Scientist: The target is a bacterial RelE/StbE family mRNA interferase toxin: MTIFYAKRFLKQYQKAPKYIHESFDERLKLFLENRSHPSLHYHPLHGPFEGKVSINVTGDWRTIFLEEKNGDLRFFAIGTHSELYK

The starting binder is this nanobody: QVQLVESGGGVVQAGGSLRLSCAASGSNLYFYAVAWYRQAPGNVRRLVAAIHPLTRITNYEDSVRGRFTISRDNAENTVSLQMNSLKPEDTAIYYCNVRPQSFDVDDSDSSWGQGTQVTVSS

Predicted starting complex, target first:
């Protein structure tokens, strides 16, 4: 399993507070252990993010990624709800 | 361009421990997949352990699981491999490798260190 990041995700991640970095690590571990865990709020997206999914990071923060058939993950964005869906 | 320097190799008795270190210049290792590979004489280079970018998620070869620990020190910009309960079959040159894991830039280059010898005597 390999994890890839879009350039946009990396820029957003670098601007995010330290507690978001820690939460992302914890949420990714939880997702890999149990993708159906209720606290993740895993759901498919539509429109410009068609084919991608969202999970909660913490608070108002979300991350948007694609799950490949081979189990690889591709992260596209991380940010607050209002930042991601403008 | 990332430049890598491995250190911490040496000669040790079976059952002993060594700690390898991979120090980087030119880029922040936090954003790279970092791995240790090893190559015994006459064999191909094989993955030993890896740590994912941005997370503490790790992978290990089965033969080292529970004995070796890969870790990242962001303040020192280093990745370490703690090797415990060493066996003669762990004898090899150990290489540090970094690979960018971005998918929307044209950067697939990886970088290798020069290697550090680990010799485990019985």
């Amino acid at each position: 399993m390999t994890i890839f990041y879009a350039k946009r995700f990396l820029k957003q991640y670098q601007k995010a507070p330290k507690y978001i970095h820690e939460s992302f690590d914890e949420r990714l571990k939880l997702f890999l252990e149990n993708r159906s865990h209720p606290s993740l709020h895993y759901h498919p997206l539509h429109g410009p993010f068609e084919g991608k999914v969202s999970i909660n990071v913490t608070g108002d923060w979300r991350t948007i990624f694609l799950e490949e058939k081979n189990g690889d993950l591709r992260f596209f964005a991380i940010g607050t709800h209002s930042e991601l869906y403008k | 361009q990332v430049q890598l320097v491995e250190s911490g190799g040496g000669v040790v008795q079976a059952g002993g421990s060594l700690r390898l270190s991979c120090a980087a210049s030119g880029s922040n290792l936090y954003f790279y997949a970092v791995a240790w590979y090893r190559q015994a004489p006459g064999n191909v280079r094989r993955l030993v352990a890896a740590i994912h970018p941005l997370t503490r998620i790790t992978n290990y070869e089965d033969s080292v699981r529970g004995r070796f620990t890969i870790s990242r020190d962001n303040a020192e910009n280093t990745v370490s491999l703690q090797m415990n309960s060493l066996k003669p079959e762990d004898t090899a040159i150990y290489y540090c490798n970094v690979r960018p894991q971005s998918f929307d830039v044209d950067d697939s280059d990886s970088s290798w260190g020069q290697g550090t010898q680990v010799t485990v005597s019985s």

Where is the site?

Colleague: It spans the target's N-terminal strand around F4 and Y5, strand residues R74 to F76, and helical stretches from K7 to Y13 and F24 to L32. Numbering is sequential along each chain, without an antibody scheme. All structures and effects here are computer predictions and may not reflect real binding.

Scientist: Does T to I at binder position 55, in CDR2, bring stronger binding?

Colleague: No, predicted binding weakens. Isoleucine replaces a hydroxyl with more hydrocarbon, but neither version has a reliable pose, so contacts cannot explain it.

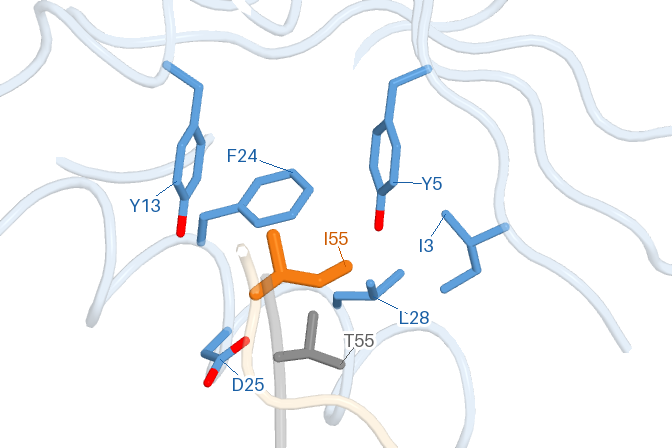
T to I at position 55 near target F24, D25 and L28, with the old side chain gray, the new orange and target residues blue. Here and below, any dashes link polar atoms that lie close in one sampled model; the discussion ignores those that don't recur across predictions.

Scientist: Should I expect R to T at position 56 to change binding?

Colleague: Yes, for the better in the model, making this the current lead. A credible pose emerges, with binder T56 hydrogen bonding to target D25 through backbone and side chain, and to target K29. A short hydroxyl-bearing residue probably fits where a long positive one is awkward.

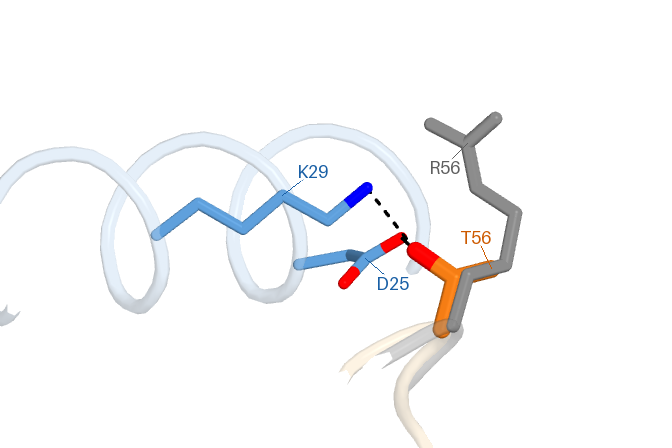
R to T at position 56, with target D25 and K29.

Scientist: With I to S at position 57 and F to N at position 103, in CDR3, is affinity lost or gained?

Colleague: Predicted affinity falls sharply, and the pose becomes uncertain. In the current lead, I57 lies against target L28, K29 and L32, and F103 against target F4 to A6 and R74 to F76. Small polar residues probably cover these patches poorly, though either substitution could be responsible.

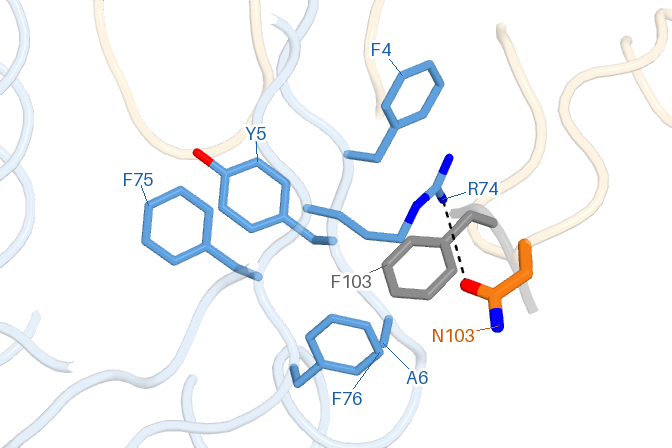
F to N at position 103, with target F4 to A6 and R74 to F76.

Scientist: Is T to D at position 56 with Q to Y at position 101 neutral?

Colleague: No, it is predicted to be detrimental, with no dependable pose. Aspartate may be repelled by target D25, while tyrosine may disturb Q101's contact with target F4 and backbone bond to target Y5. This round cannot separate them.

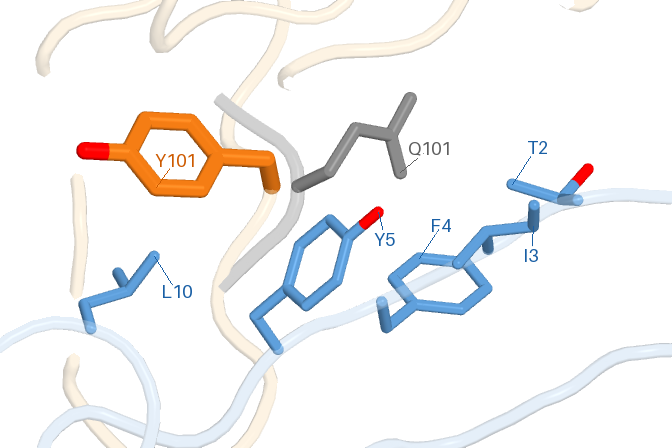
Q to Y at position 101, with target T2 to Y5 and L10.

Scientist: Does T to E at position 55 strengthen binding?

Colleague: No, modelled binding gets much weaker and the pose is unresolved. Binder T55 rests against target F24, where a charge near target D25 may be unwelcome. Since isoleucine also fared worse, small size may matter too.

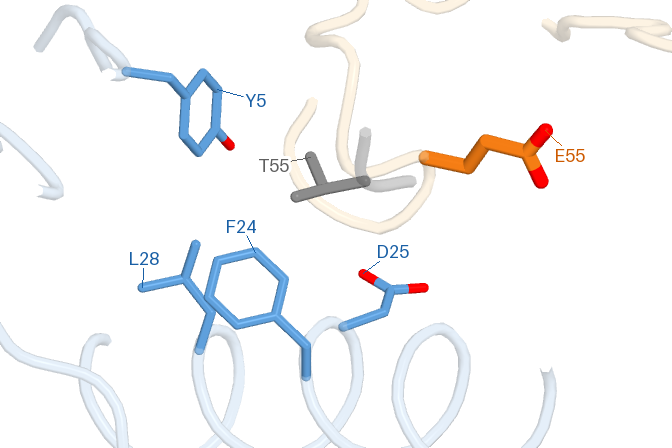
T to E at position 55, overlaid on the earlier pose, with target Y5, F24, D25 and L28.

Scientist: Will the target be bound less tightly after F to Y at position 103?

Colleague: No, about equally tightly in the prediction, and the current lead stays. Tyrosine keeps target Y5 and A6 but loses F4 and R74 to F76, and binder Q101 also leaves target F4. Why those losses cost so little is unclear.

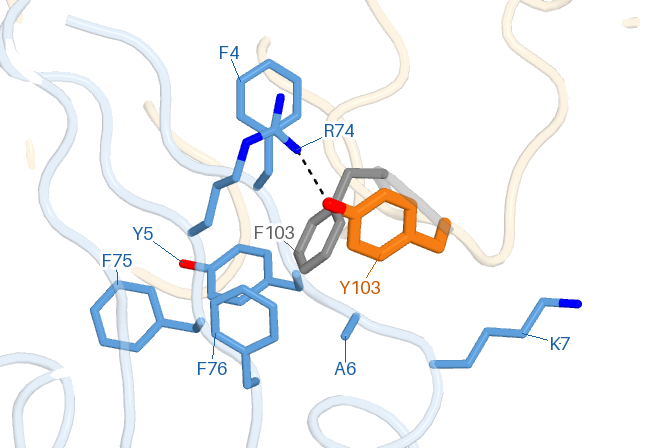
F to Y at position 103, with target F4 to K7 and R74 to F76.

Scientist: Does H to Q at position 52, in CDR2, beat the current lead?

Colleague: Yes, stronger binding is predicted, and it carries forward. Histidine lies against target M1, T2 and I3. Glutamine keeps the I3 contact and hydrogen bonds to its backbone, suggesting that a flexible amide suits this strand edge.

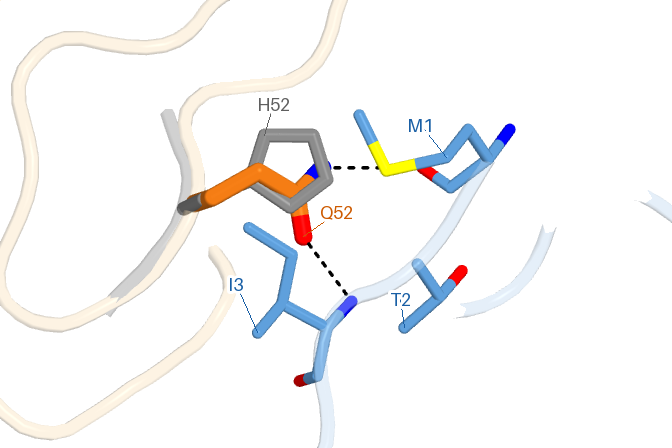
H to Q at position 52, with target M1, T2 and I3.

Scientist: Should V to P at position 34, in CDR1, with V to D at position 105, in CDR3, leave binding intact?

Colleague: They greatly improve predicted binding, and both join the current lead. Position 34 has no lasting target contact either way. Position 105 still touches target K7, whose positive charge may favor aspartate. Binder R99 gains target F4 and a hydrogen bond to the I3 backbone, and binder Q101 reaches target L10. Binder Y30 loses its bond to target Y13, and binder T55 leaves target F24. The loops may be reseating, but neither substitution can be credited alone.

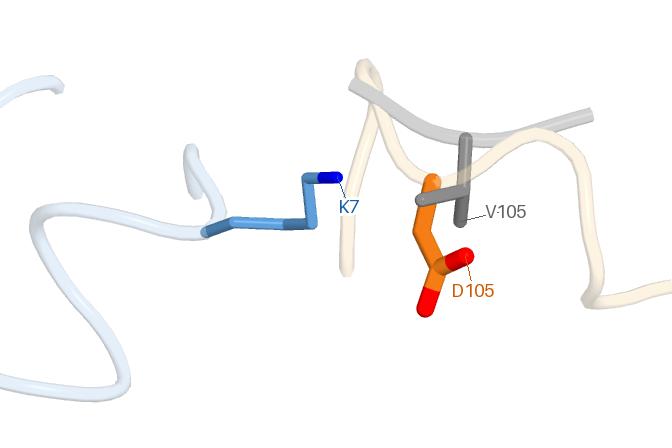
V to D at position 105, with target K7.

Scientist: Do F to L at position 31 and S to R at position 102 together gain or lose affinity?

Colleague: They lose a great deal of computed affinity. Position 31 makes no consistent contact in either form. Serine grazes target Y5 and L10, whereas arginine lies against target K7 and L10. Binder R99 loses target I3 and F4, and binder Q101 loses target L10. A bulky positive residue beside K7 could displace CDR3, though the leucine may contribute.

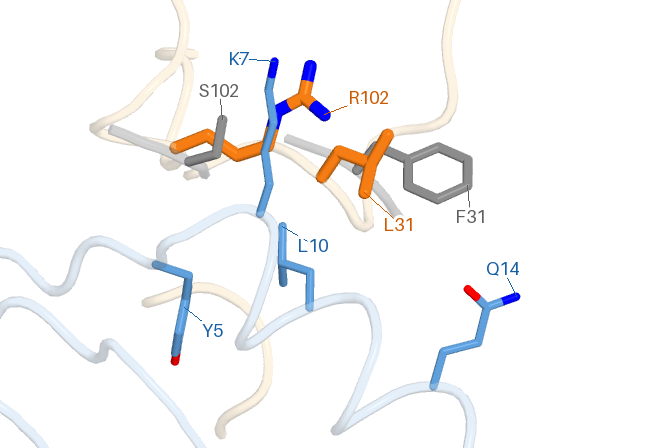
S to R at position 102 and F to L at position 31, with target Y5, K7, L10 and Q14.

Scientist: Is N to W at position 59 a neutral substitution?

Colleague: No, the model finds it detrimental. Asparagine only brushes target M1, and tryptophan finds no regular partner. The added bulk buys no packing, but the contacts don't explain the decline.

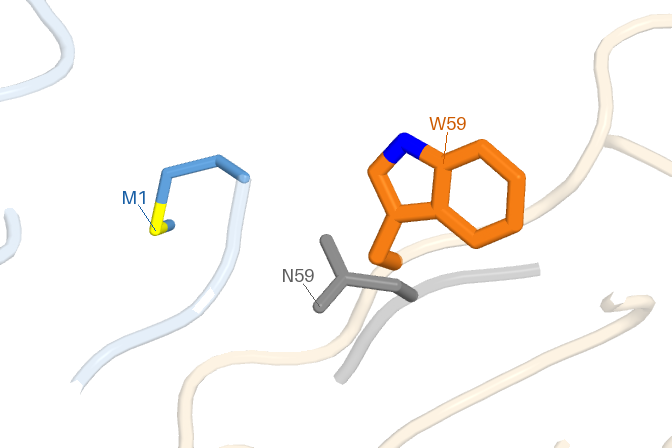
N to W at position 59, with target M1.

Scientist: Does F to Y at position 103 strengthen binding now that the current lead has changed?

Colleague: No, this time predicted binding gets weaker. Tyrosine keeps phenylalanine's contacts with target F4, Y5, A6, R74 and F76, including the backbone bond to Y5. However, binder D104 leaves target A6 and binder D105 leaves target K7, which forms a salt bridge with binder D106 instead. The hydroxyl may shift the loop, at a cost that depends on the surrounding sequence.

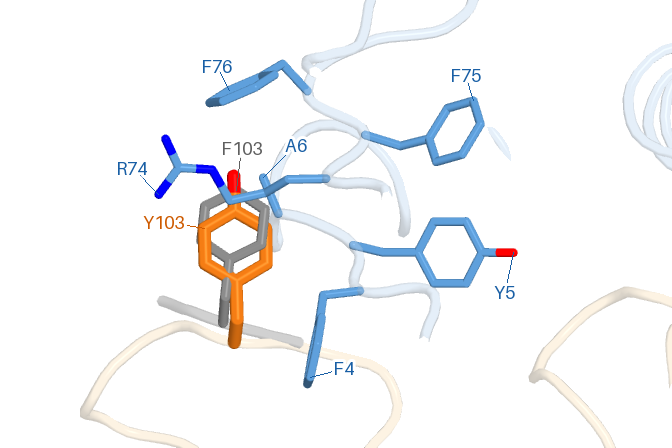
F to Y at position 103, with target F4 to A6 and R74 to F76.

Scientist: Will the target be held less tightly after L to I at position 54?

Colleague: Yes, far less tightly in the model. Both residues touch target Y5 and Y13. Binder T55 regains target F24, while binder Q101 loses target L10. These small shifts hardly account for the drop, though branching nearer the backbone may fit poorly.

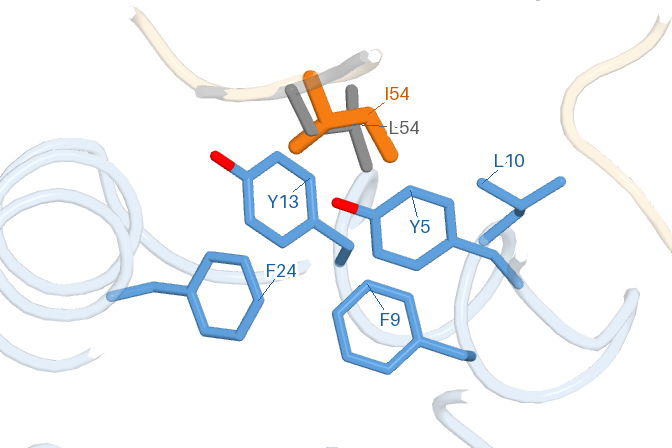
L to I at position 54, with target Y5, F9, L10, Y13 and F24.

Scientist: Does T to R at position 56, restoring the original residue, bring stronger binding?

Colleague: No, predicted binding weakens greatly. Threonine's hydrogen bonds to target D25 and K29 give way to glancing contact. Binder Q52 stops packing against target I3, and binder R99 loses target I3 and F4, suggesting that T56 helps seat both loops.

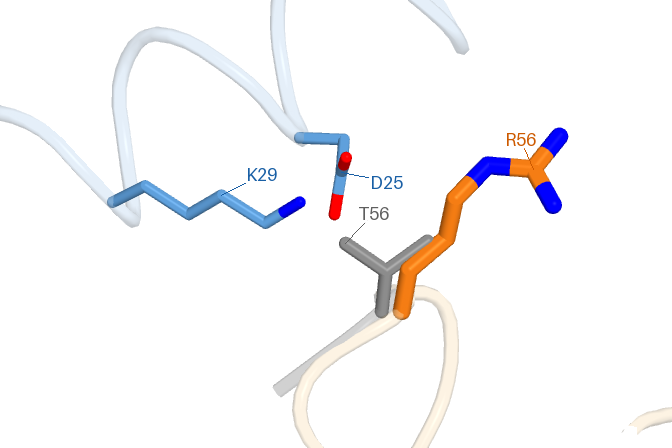
T to R at position 56, with target D25 and K29.

Scientist: Should I expect F to V at position 103 to change binding?

Colleague: Yes, much for the worse in the prediction. Of phenylalanine's partners, valine only skims target Y5. Binder Q101 loses target L10 and its backbone bond to target Y5, and binder R99 leaves target F4. A new salt bridge from binder D105 to target R74 does not compensate. The patch seems to need a ring's breadth.

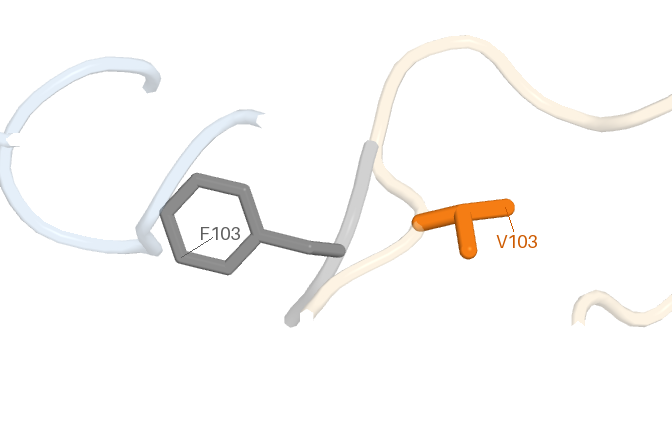
F to V at position 103, with the old binder overlaid on the new pose.

Scientist: Does P to S at position 100, in CDR3, gain or lose affinity?

Colleague: It loses predicted affinity. Proline's faint contact with target F4 disappears, although binder P53 gains target I3 and binder D105 trades packing against target K7 for a salt bridge. Proline's value may lie in stiffening the loop.

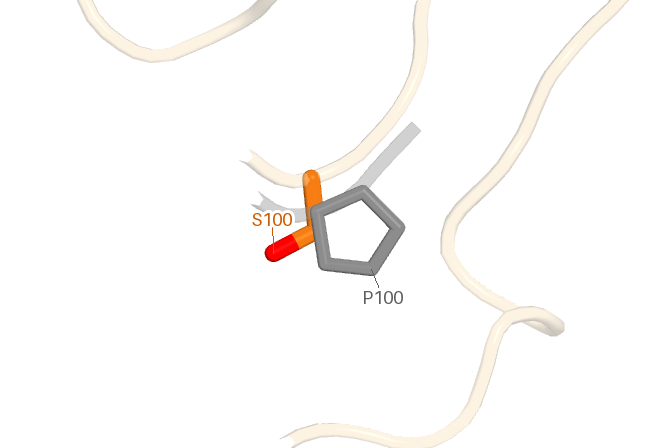
P to S at position 100.

Scientist: Is P to S at position 100 with S to T at position 102 neutral?

Colleague: No, this is also predicted to be detrimental. Position 100 again loses target F4, and threonine, like serine, grazes target Y5 and L10. Binder F31 gains target L10 and Q14, and binder Q101 moves from target L10 to F4, but binder R99 loses target I3 and F4. Threonine does not appear to make up for the missing proline.

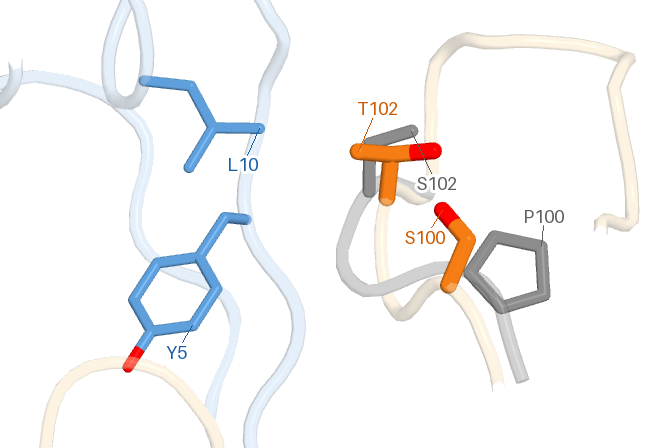
S to T at position 102 and P to S at position 100, with target Y5 and L10.

Scientist: Which design is best overall?

Colleague: The one carrying P34, Q52, T56 and D105, predicted to bind far better than the start and with a confident interface: QVQLVESGGGVVQAGGSLRLSCAASGSNLYFYAPAWYRQAPGNVRRLVAAIQPLTTITNYEDSVRGRFTISRDNAENTVSLQMNSLKPEDTAIYYCNVRPQSFDDDDSDSSWGQGTQVTVSS

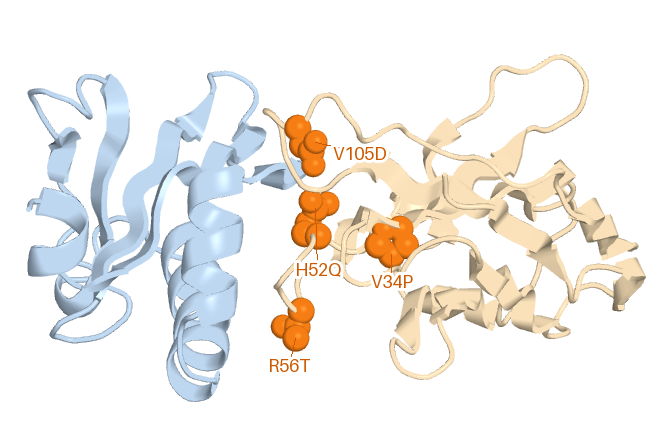
The final complex, with the target pale blue, the binder pale orange and side chains differing from the start as orange spheres.

Scientist: What does this target want from a binder?

Colleague: The predictions favor hydrogen bonds along the target's first strand, from the side chains of binder Q52 and R99 and the backbones of binder P53, Q101 and F103. They favor phenylalanine at 103 across target F4 to A6, R74 and F76, and leucine at 54 against target Y5 and Y13. On the helix they favor short, polar T56 at target D25 and K29, with hydrophobic I57 against target L28. Binder D104 and D105 meet target K7, although D105 is only tested together with P34. Proline at 100 is worth keeping. The changes to avoid are isoleucine or glutamate at 55, arginine at 56, isoleucine at 54, tryptophan at 59, and shrinking the side chain at 103.